Target, thiamine diphosphokinase from Eubacteriales (possibly a single domain): MEALIVSGGYLDRVFAASYMQQHSCDITIAVDSGMGFFYGQNQVPDFIVGDFDSVKPEILLSFKKLPKTDVSENVPELQPEESEHLKKQQEKEQKKPVILQFQPEKDETDTEIAIRTAISQGCTTIHILGATGTRVDHMMGNIHLLGMAMEQGVDCMLLDPHNRIRMINRGLVLKKEEQYGNYVSLLPFTPQVTGLTLTGFKYPLDGYTLECYHSLGVSNEITEEQAEISFRDGVLLVVESRD

Starting minibinder, 75 residues: GMTDDEKALEVAREFLKEAIESGDYSTPMTVTLDGVTVEARKAPRNRVTATLRDEYGNLIIYLYPIRYLERLLAQ

In silico complex, binder last:
Amino acid sequence: MEALIVSGGYLDRVFAASYMQQHSCDITIAVDSGMGFFYGQNQVPDFIVGDFDSVKPEILLSFKKLPKTDVSENVPELQPEESEHLKKQQEKEQKKPVILQFQPEKDETDTEIAIRTAISQGCTTIHILGATGTRVDHMMGNIHLLGMAMEQGVDCMLLDPHNRIRMINRGLVLKKEEQYGNYVSLLPFTPQVTGLTLTGFKYPLDGYTLECYHSLGVSNEITEEQAEISFRDGVLLVVESRD
Amino acid sequence: GMTDDEKALEVAREFLKEAIESGDYSTPMTVTLDGVTVEARKAPRNRVTATLRDEYGNLIIYLYPIRYLERLLAQ
Repeated sequence: MEALIVSGGYLDRVFAASYMQQHSCDITIAVDSGMGFFYGQNQVPDFIVGDFDSVKPEILLSFKKLPKTDVSENVPELQPEESEHLKKQQEKEQKKPVILQFQPEKDETDTEIAIRTAISQGCTTIHILGATGTRVDHMMGNIHLLGMAMEQGVDCMLLDPHNRIRMINRGLVLKKEEQYGNYVSLLPFTPQVTGLTLTGFKYPLDGYTLECYHSLGVSNEITEEQAEISFRDGVLLVVESRD
Repeated sequence: GMTDDEKALEVAREFLKEAIESGDYSTPMTVTLDGVTVEARKAPRNRVTATLRDEYGNLIIYLYPIRYLERLLAQ
């Protein structure tokens, strides 16, 4: 089951609209100002998440005023007992978005909570738009959140017009016909990535120890029908990119 | 009158107060304020949820860190 999260960062609306048209998602989650994208597309997200401090009140109100529709089955997994109770209420009422509202003083970011909501709904794949700009500190924070999903066995990616970013703690096979761009960069997210073996790439490796603070893994290319990344220990950031 | 945000916070705060005093975090608290029914309960990662239905029928789930509510109770 696949989730689409539209986060509150910079969003290329043409890219996001095209992406949403081309990809079928089971669950949609709007984070803070990311609800503006759904509003502009005349689409209703399944969940709206945030503290809403930076959101135009008329946009949130427009979603709140939607007429009732069929009962929704999308309820956040907070506790087994709590999740069942909330699901039953939502099923009786309508398919309006479920609104998760947080205080600005919280231990988790709104994007982090959106990821946990997707996982609680049974999603095994999560695509996140609006999370790679403009501020680098926010982008780095969102890259860290890929690790949270990875630890739960969930395939989570950040996407923008130029990048598809994922974090892996085990091997990955990439197909050339499905590549996101011409380049594949491999960046260690631990002090070392040991036993790194790359096949089907322009610059292959065999049992290499990739260390942090070096650029060796940057700008590789898939040259065969399939490329394989395998390694023994560590965490690897995989960035597929294009100009 | 109280807004929905204020109702949710009030019931969440009272839930935590009662849970601290009794040592029982597992029993939800349900309170009706000005015709709005609010249910507060313990949530994962040291949080409390307060759930209500707004005037348009939307399900609103408010989430509060316990440390935030504890600070309010200490005032």

The site centers on a target strand, V98 to F102, which pairs with the binder's fourth strand through backbone hydrogen bonds. On one side lie the target's L61, K64, K65 and K96; on the other, a loop carrying Q103 and the acidic E105, D107 and E108, with R116 nearby.

All structures and binding outcomes here are computed, not measured. Each variant changes binder residues in the parent, the best design up to that point, and is compared with it.

## Variant 1: position 71

R71->E is predicted to make no difference. In the binder's second helix, R71 forms a salt bridge with target E105, whereas glutamate finds no lasting partner. That bridge appears dispensable, perhaps because water competes well for exposed charges. The parent stays.

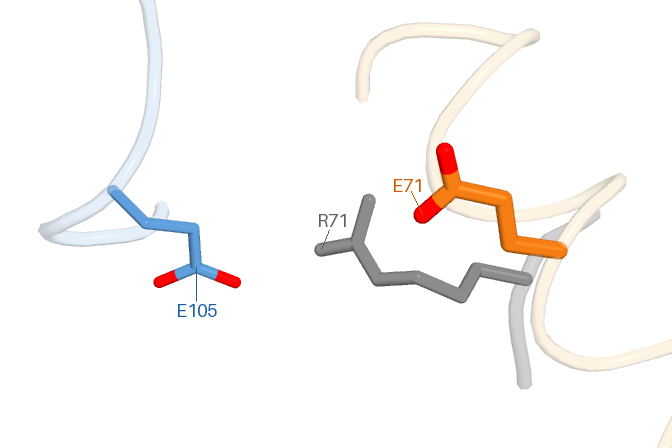
R71->E beside target E105, with the old side chain gray, the new one orange and target residues blue. In every panel, a dashed line is a polar contact in that particular model; a bond that most other predictions lack is treated as absent in the text.

## Variant 2: position 63

For the L63->F variant, the predicted strength of binding grows. Leucine, on the pairing strand, rests against target L100 and shares backbone hydrogen bonding with Q101. Phenylalanine keeps both and also reaches target F102, so its broad ring probably covers this hydrophobic patch more fully. This variant becomes the parent.

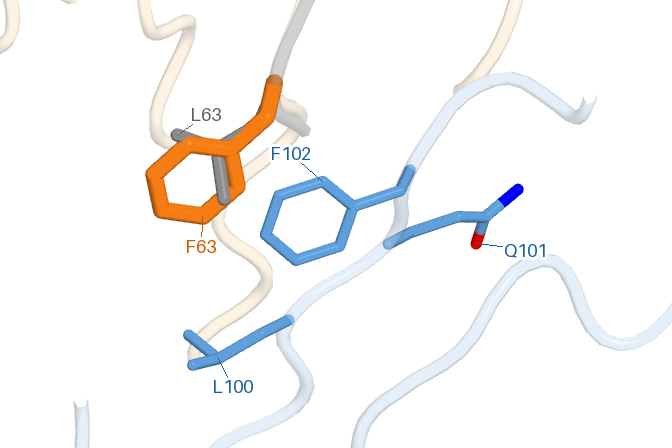
L63->F with target L100, Q101 and F102.

## Variant 3: position 5

D5->R makes the binder bind far worse in the model. D5, early in the first helix, only grazes target Q101, and with arginine no reliable bound arrangement emerges. So faint a contact cannot explain the loss. Aspartate often stabilizes the start of a helix, which may be its role here.

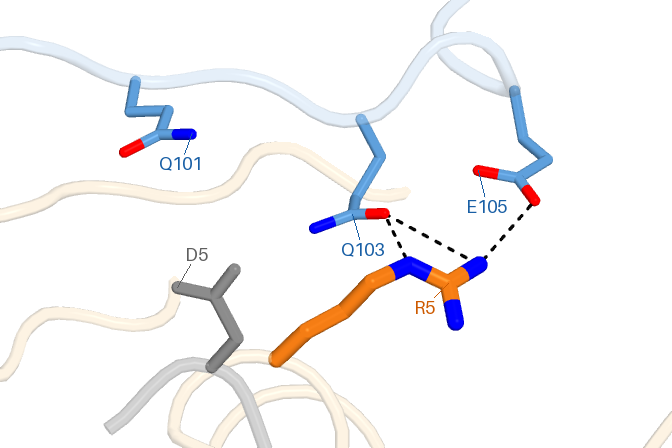
D5->R with target Q101, Q103 and E105.

## Variant 4: positions 4 and 22

The modeled complex suggests that D4->P + S22->T tightens binding. Both positions belong to the first helix and make no persistent target contact before or after, so the interface offers no explanation. Proline can suit a helix's first turn, but neither change is tested alone. Both carry forward into the new parent.

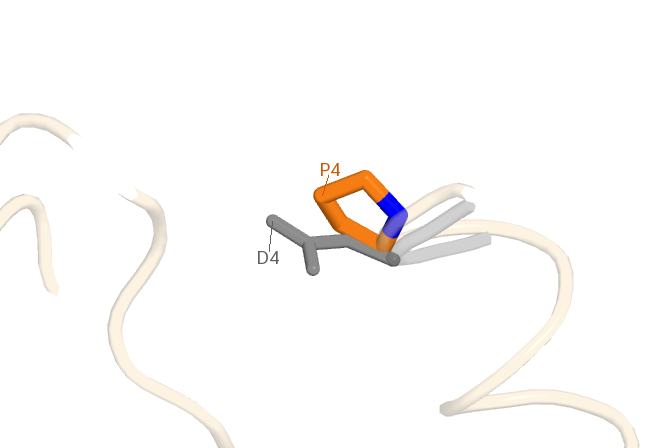
D4->P, with no target residue near enough to draw.

## Variant 5: positions 64 and 71

One would expect Y64->E + R71->E to bind much more weakly than the parent. On the pairing strand, Y64 lies against target Q103; glutamate keeps that contact and adds a hydrogen bond. Position 71 again loses its bridge to target E105. Since R71->E was neutral in an earlier parent, suspicion falls on losing the ring, or on placing two more negative charges near an acidic loop.

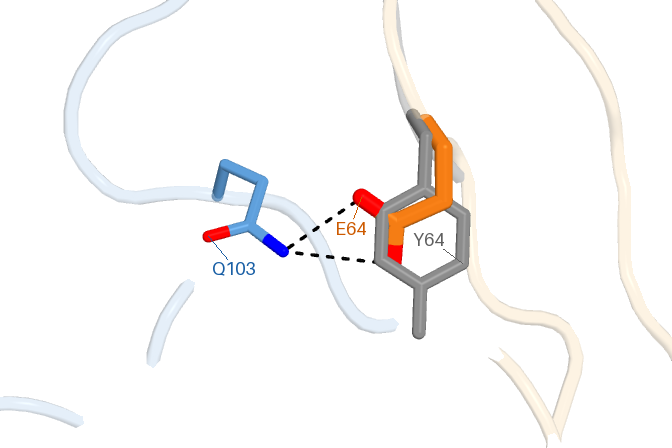
Y64->E with target Q103.

## Variant 6: position 59

For L59->P, the prediction is far worse binding. Like leucine, proline touches target V98 and keeps a backbone hydrogen bond with I99, so the contacts do not account for the drop. Proline has no amide hydrogen and restricts the backbone, which plausibly strains the pairing strand.

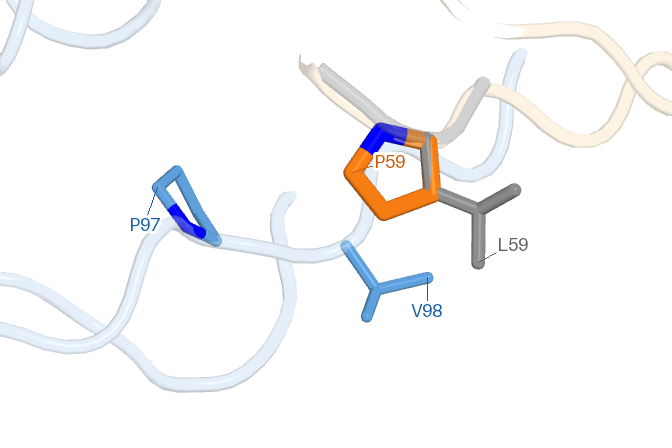
L59->P with target P97 and V98.

## Variant 7: positions 60 and 67

With I60->H + R67->M, computed binding strength shrinks sharply. Histidine still meets target I99, but replaces a strand-favoring hydrophobic side chain with a more polar one. In the second helix, methionine gives up R67's salt bridge to target D107. Binder N58 also loses its hydrogen bond and packing with target K96. Either change could be responsible.

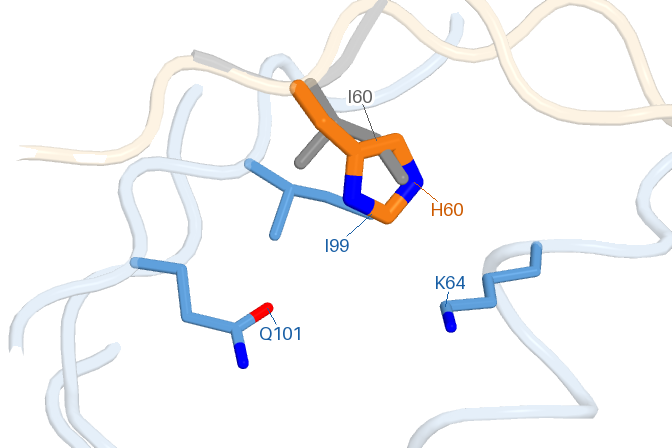
I60->H with target K64, I99 and Q101.

## Variant 8: position 63

F63->R is predicted to make the binder bind far worse. Arginine keeps the backbone bond to target Q101 and the contact with F102, but loses L100. It gains a salt bridge to target E108, and binder R47 gains one to D107. The new charge pairs apparently cannot replace a ring on the hydrophobic patch.

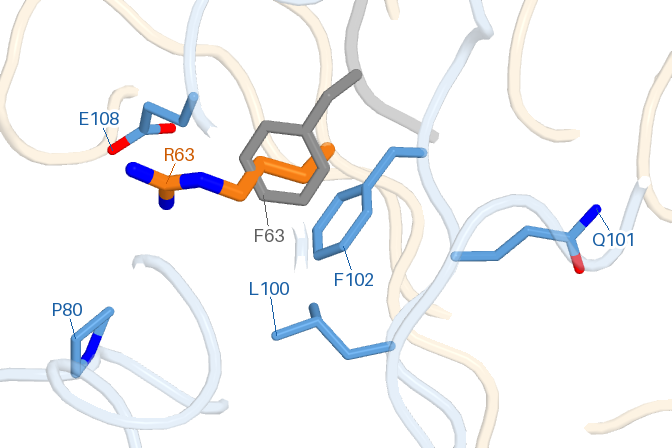
F63->R with target P80, L100, Q101, F102 and E108.

## Variant 9: positions 45 and 63

The model suggests that R45->N + F63->I greatly loosens binding. From a binder loop, R45 forms a salt bridge with target E108 and leans on R116 despite their like charges; asparagine merely brushes R116. Isoleucine retains phenylalanine's partners, target L100, Q101 and F102. The lost bridge, a poorer fit of the smaller branched side chain, or both may be at fault.

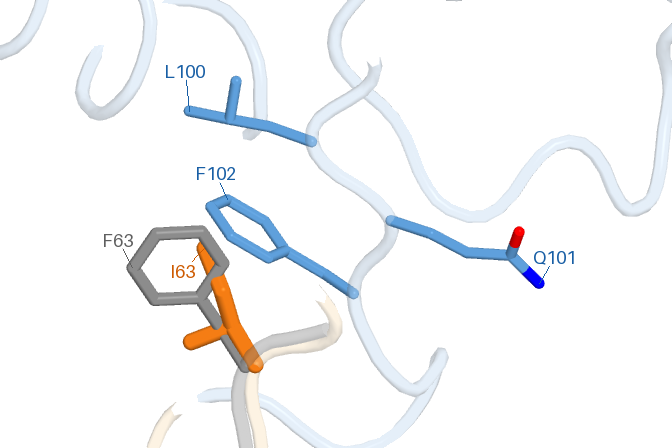
F63->I with target L100, Q101 and F102.

## Variant 10: position 62

One would expect Y62->P to bind much more weakly. Tyrosine lies against target Q101, which proline hardly reaches, and binder N58 stops packing against target K96. As at position 59, proline probably distorts the pairing strand, here while also removing a broad contact surface.

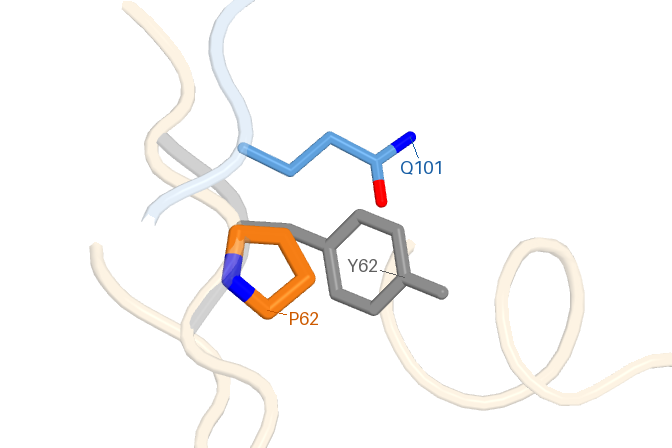
Y62->P with target Q101.

## Variant 11: positions 45 and 65

R45->K + P65->S gives worse predicted binding. Lysine touches target E108 without the salt bridge and remains near the positive R116. At the end of the pairing strand, P65 only skims target Q103 and E105; serine hydrogen-bonds to Q103, but binder Y64 loses its contact there. The new bonds seem not to offset the losses, though the two changes cannot be separated.

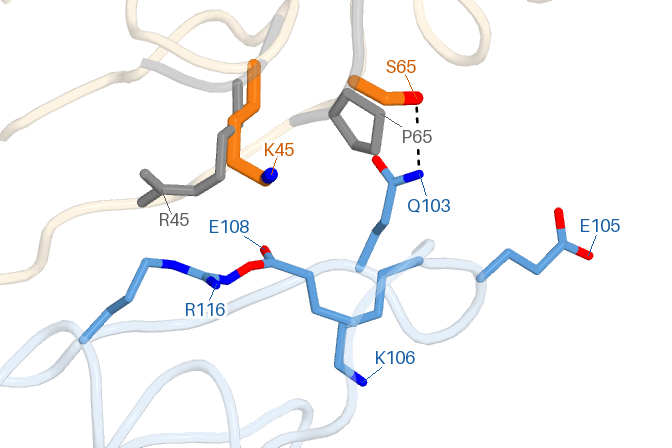
R45->K + P65->S with target Q103, E105, K106, E108 and R116.

## Variant 12: positions 63 and 67

For F63->M + R67->P, modeled binding strength falls steeply. Methionine keeps target Q101 and F102 but loses L100. Proline removes the bridge from position 67 to target D107 and may disturb the second helix. Binder R47 picks up a bridge to D107, evidently not enough to compensate for this pair.

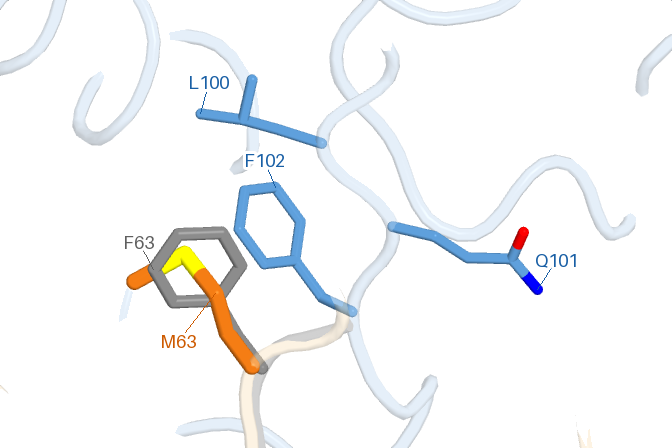
F63->M with target L100, Q101 and F102.

## Variant 13: position 20

I20->K leaves the binder's predicted binding about the same. Neither side chain makes lasting contact with the target from this spot in the first helix, which probably explains why a charge is tolerated. The parent is kept.

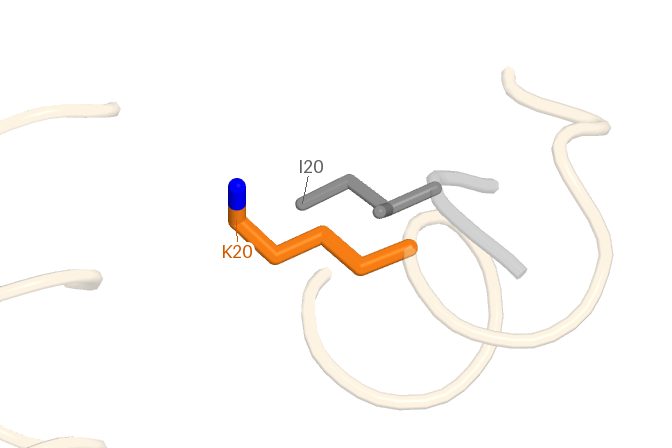
I20->K, with no target residue within drawing range.

## Variant 14: position 5

The modeled complex suggests that D5->Y loosens binding. A glancing contact with target Q101 gives way to an equally faint one with Q103, which explains little. As with arginine, the cost may come from losing aspartate near the start of the helix.

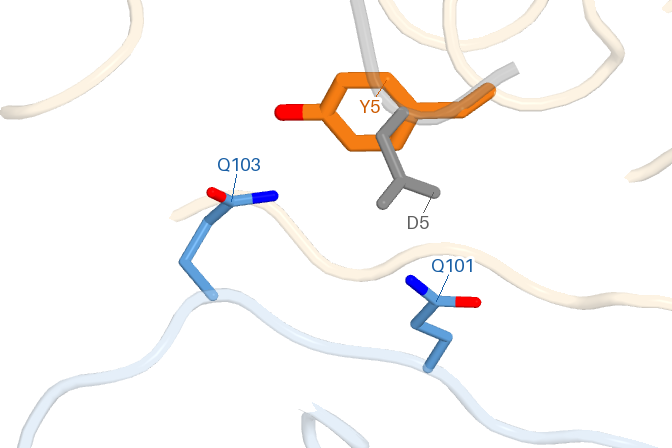
D5->Y with target Q101 and Q103.

## Variant 15: positions 47 and 60

One would expect R47->K + I60->V to bind about as tightly as the parent. On the binder's third strand, lysine preserves the salt bridge to target E108, while valine, branched and hydrophobic like isoleucine, still sits against target I99. Binder R45 adds packing with E108. The chemistry is largely conserved, and neither change is carried forward.

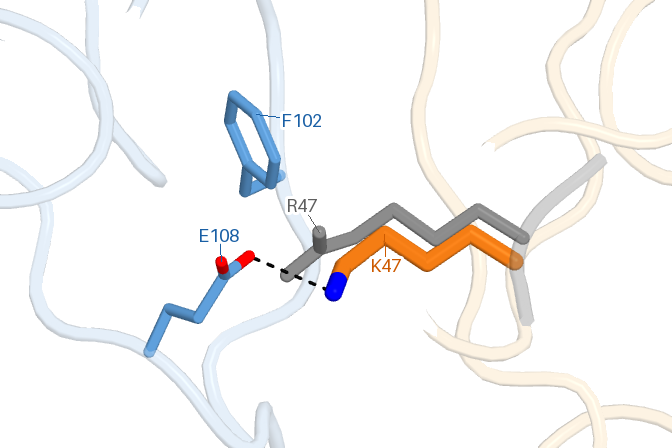
R47->K with target F102 and E108.

## Variant 16: positions 5 and 56

For D5->S + Y56->F, the computed call is worse binding. Serine loses the faint contact with target Q101. In a binder loop, phenylalanine keeps tyrosine's packing against target L61, K64 and K65 and adds a backbone hydrogen bond to K96, while binder R45 gains packing with E108. The contacts show no clear cause. Earlier results point toward position 5, but the missing tyrosine hydroxyl could also matter.

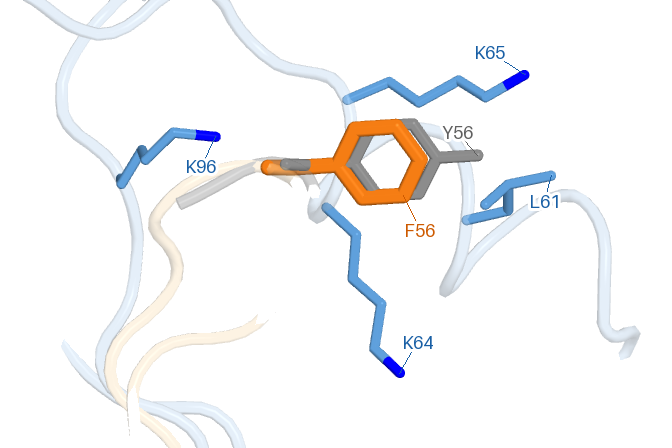
Y56->F with target L61, K64, K65 and K96.

## Variant 17: positions 57 and 58

With G57->S + N58->D, predicted binding strength drops greatly. At the start of the pairing strand, serine grazes target K96 just as glycine does. N58 hydrogen-bonds to target K96 and the backbone of K64, packing against both and I99. Aspartate forms a salt bridge with K96 but loses the packing there and the K64 backbone bond, while binder D54 gains a bridge to K64. Unlike asparagine, aspartate's side chain cannot donate a hydrogen bond; that, or losing glycine's backbone freedom, may outweigh the new bridges.

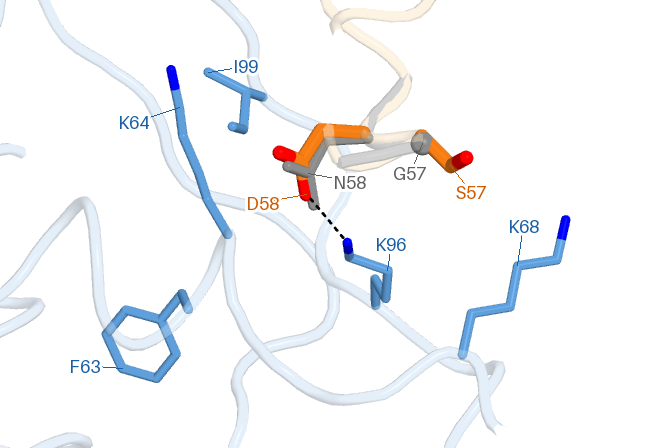
G57->S + N58->D with target F63, K64, K68, K96 and I99.

## The resulting design

The best design carries D4->P + S22->T + L63->F. It is predicted to bind far better than the starting design, with a confidently modeled interface.

Final sequence: GMTPDEKALEVAREFLKEAIETGDYSTPMTVTLDGVTVEARKAPRNRVTATLRDEYGNLIIYFYPIRYLERLLAQ

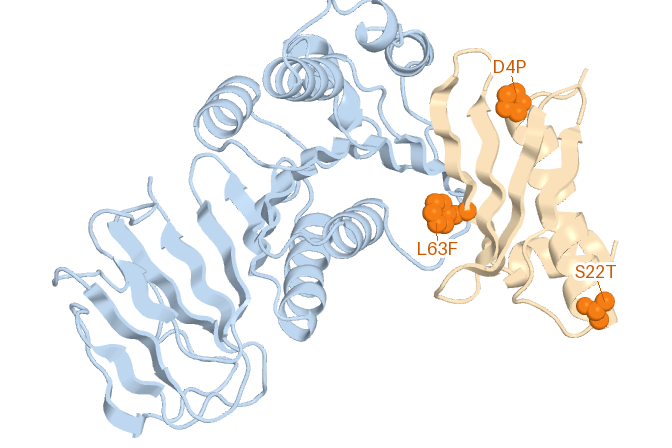
The final complex, with the target pale blue, the binder pale orange and side chains that differ from the start as orange spheres.

## What the target wants

The predictions favor an intact binder strand whose positions 59, 61 and 63 hydrogen-bond to the backbone of target I99 and Q101, with no proline at 59 or 62. Phenylalanine is the best residue tried at 63, covering target L100 and F102. A branched hydrophobic residue at 60 suits target I99, and the tyrosines at 62 and 64 are worth keeping against Q101 and Q103.

On the flanks, the favored design places binder Y56 and N58 against the target's lysines, and binder R45, R47 and R67 against its acidic D107 and E108. Lysine appears acceptable at 47. Every variant replacing R45, N58 or R67 fares worse in the model, though always alongside a second change, while the bridge from binder R71 seems optional.

Away from the main contacts, the predictions favor keeping binder D5 and the P4 and T22 pair. They argue against trading hydrophobic packing or backbone geometry for extra salt bridges and hydrogen bonds, which repeatedly appear in variants predicted to bind more weakly.